# An antibody interface with the molybdopterin synthase sulfur carrier subunit

Target, the molybdopterin synthase sulfur carrier subunit of Asticcacaulis: MIRVLFFGKISDLIGQREITVPHEAGLTLHRLRDTVFSDLMAAQALKPSDIHMSVNQTKAREDIALNDIDEVAFFSVFSGG

Starting antibody Fv: VH: EVQLQQSGPELVKPGASVKISCKASGYTIADHFMNWVKQSPEKSLEWIGEMLDEAGFKTYNQNFKAKATLTVDQSSSTAYMQLKSLTSEDSAVYYCAREIDYTSSDNGYGLDVWGTGTTVTVSS VL: DIQMTQSPASLSASVGATVTITCRTSENVYKYLAWYQQRQGKSPQLLVYAASSLADGVPSRFSGSGSGTQYSLKINSLQSEDVARYYCQHRLRSPETFGGGTQLEIK

In silico complex, binder last:
């Protein structure tokens, strides 16, 4: 099981602060992001580049293989401009 | 113009704490990652950590987790770093620095504005 | 952590020369690489982001290049005001480590 946290305005867009997803072989950080935000991306409410990510409290921009019991956080920067 | 003005030099005794301020002007401080960097007397740079206040997110270099605490006060547009249990090895110049995202590039991240620097000297 | 190895540690060249500073990374940083200039007694300044893009106001005699684990900063037509210490940094994941620095002097 992977714990997924949402911070800032991402939490408002998703409507939740936390979910749990089953760990499956081959799951990666970017695949999880694309799955979790699929409806918002299809509606053009978000792009992948709008989403900052961390794995186990470490911010990462690269794709990362996820393990059982990992904690993933998603958050966004809404800068004026 | 974007500027980061840091508090003045600190001369402190071993075991003390110090709180360094970094006042931002020309932008909204909560909307960018604020980074903190240590420059040793030997001129090496160490990344201490960063904070994005809007999201309530911060992360630290493991080497500084027990040493440093990062905060932001949006109302005064000021970032802070507290260093505790100071030793002579903490004597350094400390910088705050804003991360910018150059959205024209997927990998366009850099510390585009640096603070004026704060010299901390831990005396015996 | 990603180790950043900068070379040379120091460098001396004449005005008008071309110099190259290199930064090797312990793993691929996918061009999430920045270069900084620090003049004596001053704060660092951003020169290059995304391995090869110049920050605003940086003279065109500076250029960055590289991919994978090997990156370079090149200075053409070296000027006396280019005397400084230069650092690379990756921005791929935390901790965003720096290279050891290169001190540039005019001879």
């Amino acid at each position: 099981m992977i714990r997924v946290l949402f911070f800032g305005k991402i939490s408002d867009l998703i409507g939740q602060r936390e979910i749990t997803v089953p760990h499956e072989a081959g799951l990666t950080l970017h695949r999880l992001r694309d799955t979790v935000f699929s409806d918002l991306m299809a509606a053009q409410a978000l792009k992948p580049s709008d989403i900052h990510m961390s794995v186990n409290q470490t911010k990462a921009r690269e794709d990362i293989a996820l393990n059982d019991i990992d904690e993933v956080a998603f958050f966004s920067v809404f800068s004026g401009g | 113009e974007v500027q980061l003005q840091q508090s003045g030099p600190e001369l402190v005794k071993p075991g003390a704490s110090v709180k360094i301020s970094c006042k931002a002007s020309g932008y909204t401080i909560a909307d960018h990652f604020m980074n903190w960097v240590k420059q040793s007397p030997e001129k090496s740079l160490e990344w201490i950590g960063e904070m994005l206040d809007e999201a309530g997110f911060k992360t630290y270099n493991q080497n500084f987790k027990a040493k440093a605490t990062l905060t932001v006060d949006q109302s005064s547009s000021t970032a802070y770093m507290q260093l505790k249990s100071l030793t002579s090895e903490d004597s350094a110049v400390y910088y705050c620095a804003r991360e910018i995202d150059y959205t024209s590039s997927d990998n366009g991240y850099g510390l585009d504005v640096w603070g004026t620097g704060t010299t901390v000297t831990v005396s015996s | 952590d990603i180790q950043m190895t900068q070379s040379p540690a120091s460098l001396s060249a004449s005005v008008g020369a071309t110099v190259t500073i290199t930064c090797r990374t312990s793993e691929n940083v996918y061009k999430y690489l920045a270069w900084y200039q620090q003049r004596q007694g001053k704060s660092p300044q951003l020169l290059v982001y995304a391995a090869s893009s110049l920050a605003d106001g940086v003279p065109s005699r500076f250029s960055g290049s590289g991919s994978g684990t090997q990156y370079s900063l090149k200075i053409n037509s070296l000027q006396s005001e280019d005397v400084a210490r230069y650092y690379c940094q990756h921005r791929l994941r935390s901790p965003e480590t720096f290279g050891g620095g290169t001190q540039l002097e005019i001879k």

The target site comprises a strand surface around F75, a charged loop bearing K59, R61 and E62, and the C-terminal tail, V77 to G81. HC and LC denote the antibody's heavy and light chains, each numbered sequentially. All structures and outcomes here come from computation, not measurement.

## The charged loop and neighbouring strands

The first candidate, HC E54V, Y102M and Y109W with LC R93S, ranks worse than the starting design. Originally, HC Y109 lies against target R61 and LC R93 forms a salt bridge with target E62. Serine cannot supply that charge, but the new complex is too uncertain to establish a cause.

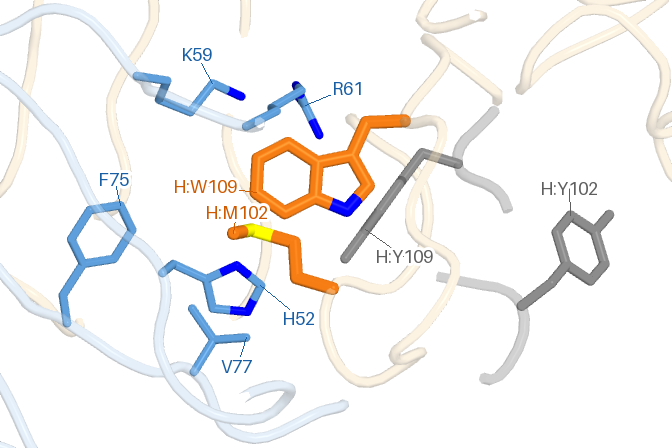
HC Y109W and Y102M near target H52, K59 and R61, with old side chains gray, new ones orange and target residues blue. Throughout, dashed lines are the polar contacts of just the one model drawn; some don't hold up in repeat predictions, and the text doesn't count them.

Combining HC F57L with LC Y32R, R93S and S94G comes out far behind in the prediction. No reliable placement emerges. The changes remove rings that meet target F75 and R61, and LC R32 might repel the latter.

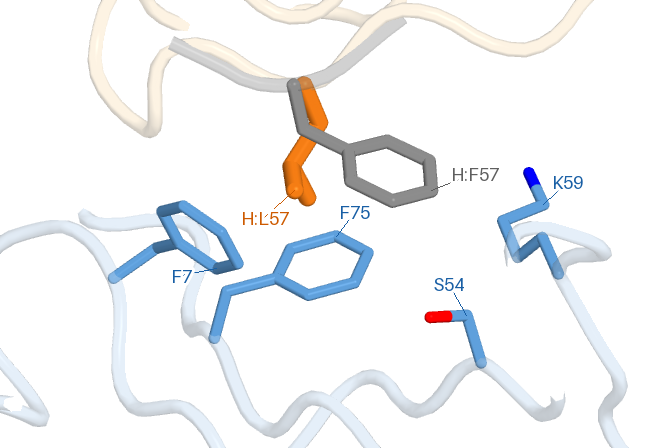
HC F57L, laid onto the earlier pose, with target F7, S54, K59 and F75.

HC F33W with LC Y32D and R93K ranks far worse, so the starting design remains the running best. HC F33 sits against target K59 and F75, where tryptophan may be too bulky, although the candidate's own contacts are unresolved.

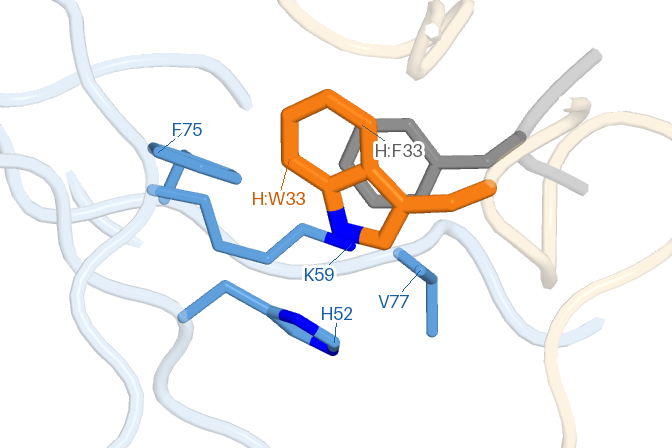
HC F33W beside target H52, K59, F75 and V77.

## The tail and the charged loop

HC I100Y and D101G with LC R91L and S94T are predicted to stabilize the complex greatly, and all are carried forward. HC Y100 and G101 engage target G80, through packing and a backbone hydrogen bond respectively, where their predecessors make no steady contact. LC L91 keeps a backbone hydrogen bond to target R61 while removing a positive charge near K59 and R61. LC T94 adds packing and hydrogen bonding to target K59. A better-held tail and reduced repulsion may both contribute.

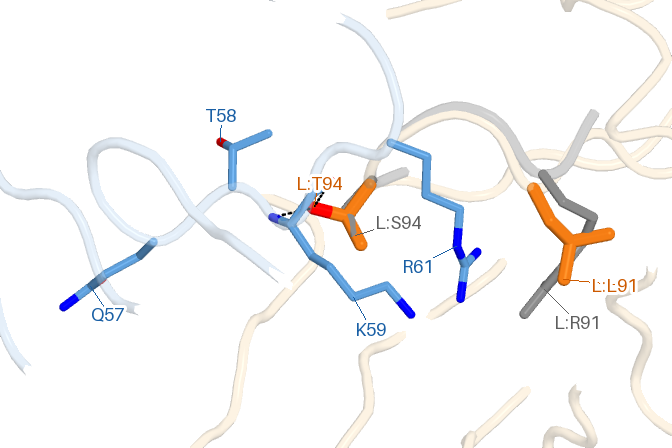
LC S94T and R91L beside target Q57, T58, K59 and R61.

Adding HC D31G, H32Y and A55E ranks better and gives the new running best. HC G31 retains the backbone bond to target F78, and HC Y32 rests against F78 as histidine did. HC E55 gives up contact with target F75 and only grazes F7. The larger ring may suit F78, but the contacts do not clearly explain the gain.

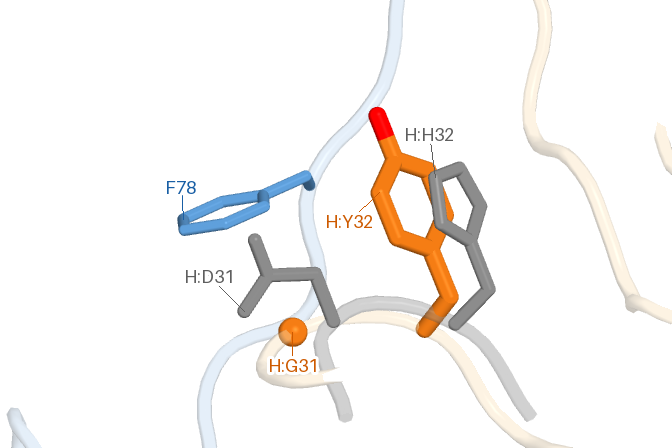
HC D31G and H32Y beside target F78.

HC Y32H and T103S with LC Y30S and T94S are predicted to bind much more weakly. Bonds between the backbones survive, but HC S103 loses packing against target S79, and LC S94 loses packing and some hydrogen bonding with target K59. The threonine methyl groups plausibly improve the fit, though neither is tested alone.

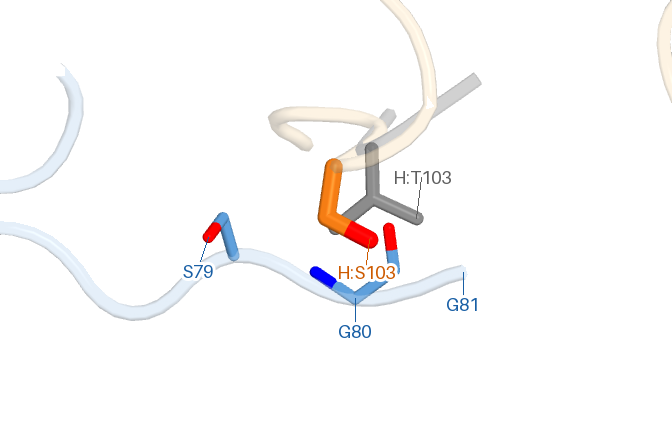
HC T103S beside target S79, G80 and G81.

The prediction puts HC Y102L and Y109F with LC Y32I far behind. HC F109 and LC I32 still touch target R61, yet HC G101 and T103 lose their backbone pairing with target G80. The cost may therefore be indirect, through the shape of HC CDR3.

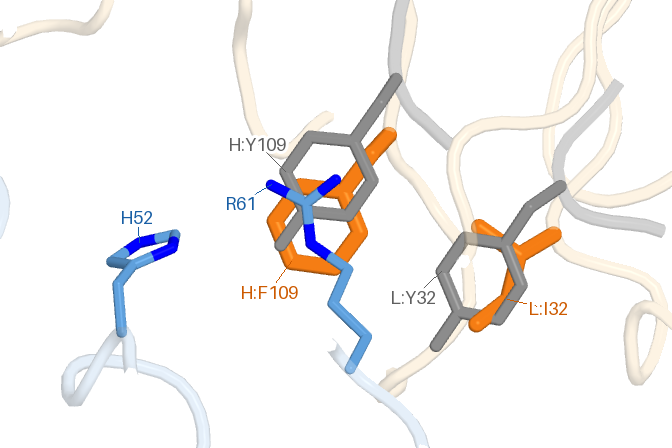
HC Y109F and LC Y32I beside target H52 and R61.

## Around target K59 and R61

HC G31D and Y102D with LC L92I and E96Y are predicted to destabilize the complex substantially. LC I92 preserves the old contacts, whereas LC Y96 exchanges salt bridges to target K59 and R61 for a hydrogen bond to R61. A neutral ring probably complements this basic pair less well. HC D31 also lacks the backbone bond to target F78, although aspartate makes it in an earlier design.

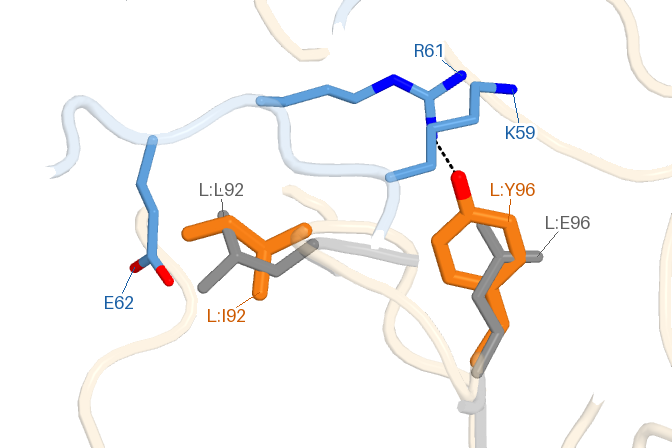
LC L92I and E96Y beside target K59, R61 and E62.

A candidate carrying HC E50I, E55R and Y109N with LC Y32F ranks far worse. HC I50 touches target K59 without pairing with its charge, and HC R55 brings positive charge near target R17. Although HC N109 hydrogen-bonds to target R61, HC E99 and LC E96 lose their salt bridges there, suggesting a weakened charge network.

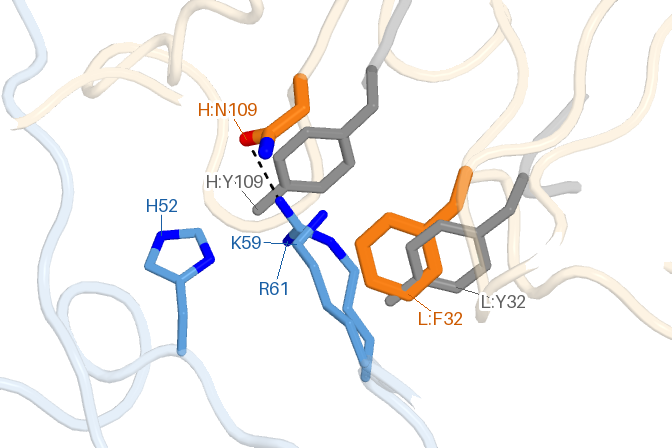
HC Y109N and LC Y32F beside target H52, K59 and R61.

With HC Y102F and LC Y30D and T94N, the antibody is predicted to bind more weakly. LC N94 reproduces threonine's interactions with target K59, HC F102 stays marginal, and LC D30 loses only a glancing contact with target E62. These contacts leave the decline unexplained.

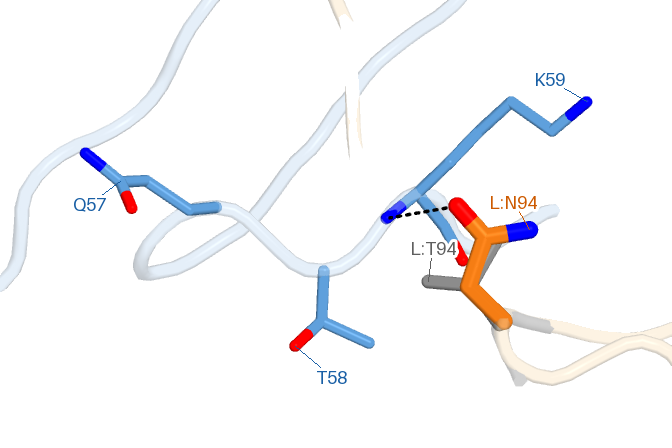
LC T94N beside target Q57, T58 and K59.

Together, HC E99D, Y100N, G101D and Y109F come out far behind in the prediction. HC D99 keeps its charge but loses the salt bridges to target K59 and R61, probably because aspartate is shorter. HC D101 gains a salt bridge to R61, but HC positions 100 and 101 release target G80, and HC T103 loses its hydrogen bonds there.

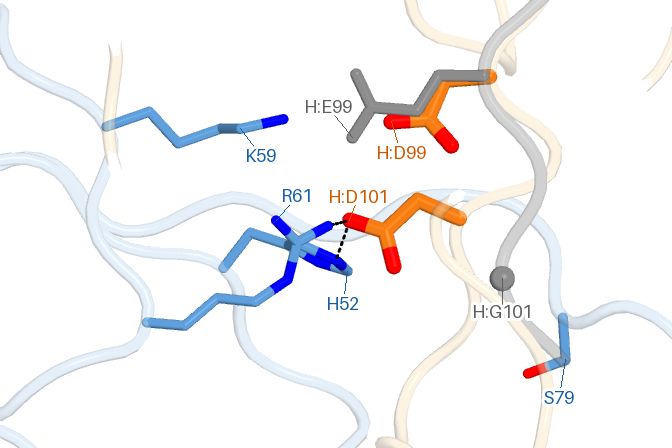
HC G101D and E99D beside target H52, K59, R61 and S79.

HC Y100L and T103Y with LC T94W rank far worse. The complex cannot be modelled with confidence. In the running best, these threonines lie close to the target backbone at G80 and K59, so large rings may not fit.

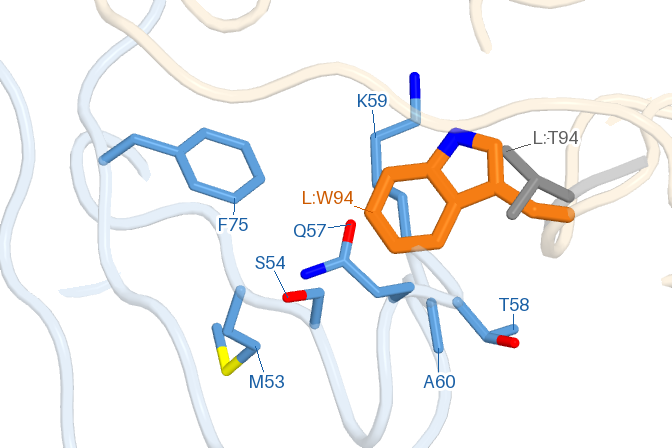
LC T94W, laid onto the earlier pose, with target Q57, T58, K59 and A60.

## The strand surface and the tail

Introducing HC L52Y, K58Q and T59A with LC Y32D is predicted to destabilize the complex greatly. HC Y52 gains hydrogen bonding to target S76, and LC D32 a salt bridge to target R61. However, HC A59 lacks the hydroxyl to bond with the target Q57 backbone, and HC T103 loses much of its hold on the tail. The new polar contacts apparently do not compensate.

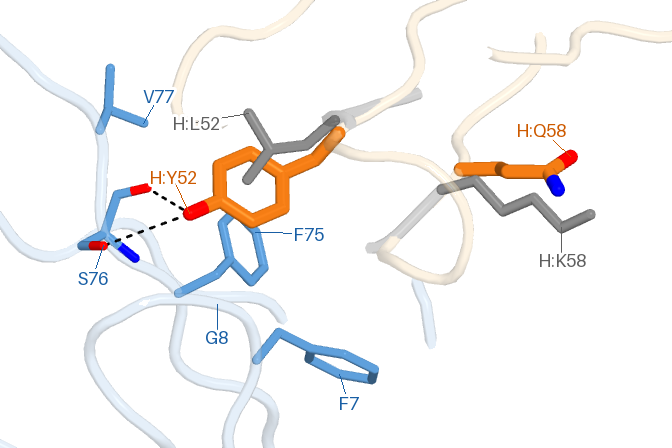
HC L52Y and K58Q with target F7, F75, S76 and V77.

Much weaker binding is predicted for HC G56V and T103Y with LC E96F. HC V56 gains contact with target F7, but HC Y103 lies against target G80 and G81 without threonine's hydrogen bonds. LC F96, like tyrosine before it, forfeits the salt bridges to target K59 and R61. Added hydrophobic contact seems a poor substitute.

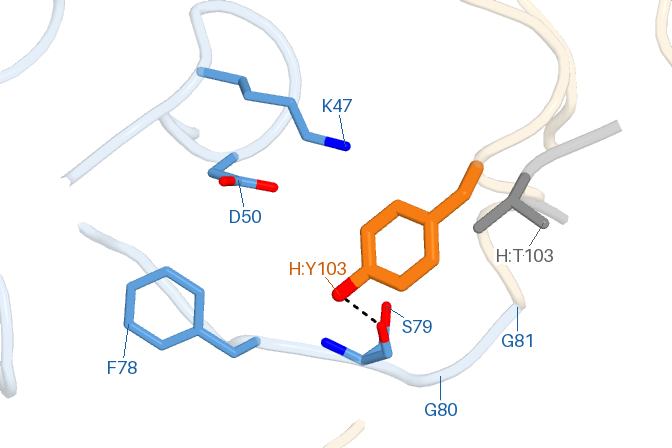
HC T103Y beside target F78, S79, G80 and G81.

HC F57N and T59Y with LC Y30R and R93W fall far behind in the prediction. The smaller HC N57 retains target F7 and F75 but loses S54, Q57 and A73, while LC W93 gives up the salt bridge to target E62. These losses may outweigh the new contacts of HC Y59 around target S54 and of LC R30 with target E62.

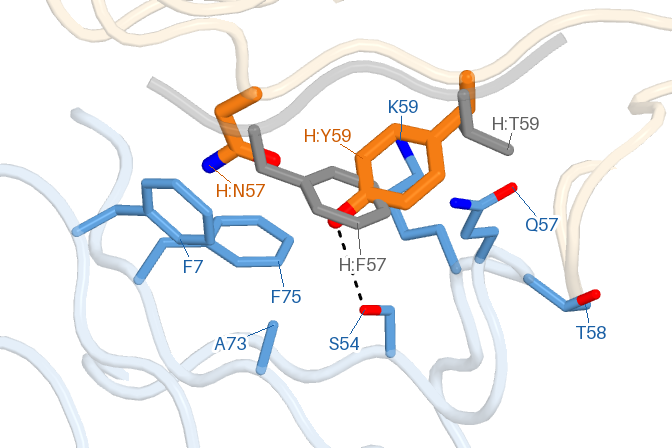
HC F57N and T59Y beside target F7, S54, Q57 and F75.

The combination of HC A30V, G56A, Y102L and Y109N ranks far worse. The antibody shifts, and HC N109 lacks tyrosine's contacts with target H52 and R61. HC Y32, F33 and Y100 also lose their packing against target F78, V77 and G80, respectively, so the cost appears widely spread.

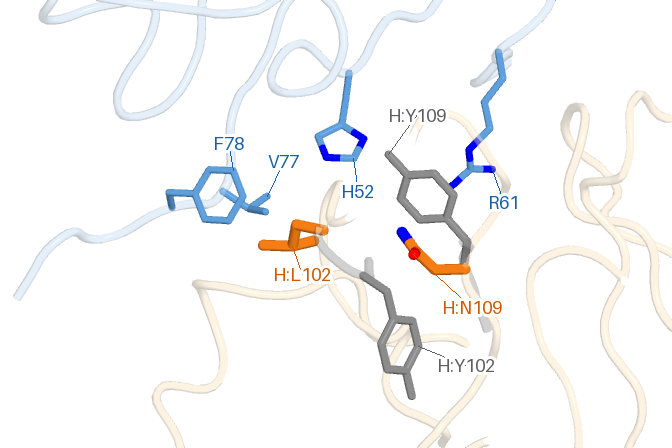
HC Y102L and Y109N with target H52, R61, V77 and F78, the old binder laid onto the new pose.

## The whole interface

The overall best carries HC D31G, H32Y, A55E, I100Y and D101G with LC R91L and S94T. It ranks far better than the start, and its interface is confidently predicted.

Final sequence: VH: EVQLQQSGPELVKPGASVKISCKASGYTIAGYFMNWVKQSPEKSLEWIGEMLDEEGFKTYNQNFKAKATLTVDQSSSTAYMQLKSLTSEDSAVYYCAREYGYTSSDNGYGLDVWGTGTTVTVSS VL: DIQMTQSPASLSASVGATVTITCRTSENVYKYLAWYQQRQGKSPQLLVYAASSLADGVPSRFSGSGSGTQYSLKINSLQSEDVARYYCQHLLRTPETFGGGTQLEIK

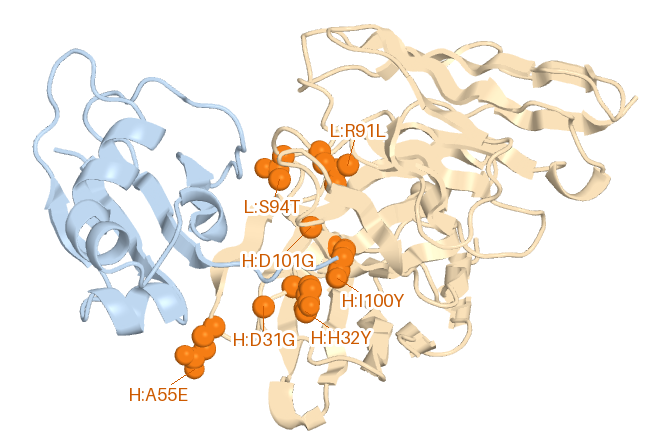
The final complex, with the target pale blue, the binder pale orange and side chains that differ from the start as orange spheres.

Because changes always come in groups, preferences at single positions remain inferences. Around target K59 and R61, the predictions favor glutamates at HC 50, HC 99 and LC 96, a neutral residue at LC 91 and threonine at LC 94. Tyrosines at HC 109 and LC 32 flank target R61, while LC R93 pairs with target E62.

On the target surface around F75, they favor hydrophobic HC F33, L52 and F57. Along the tail, they favor an aromatic ring at HC 32 against target F78, with tyrosine, glycine and threonine at HC 100, 101 and 103 holding target G80.

The predictions disfavor shortening or neutralizing those glutamates, putting bulky rings at LC 94 or HC 103, and gaining side-chain contacts at the expense of hydrogen bonds to the tail's backbone.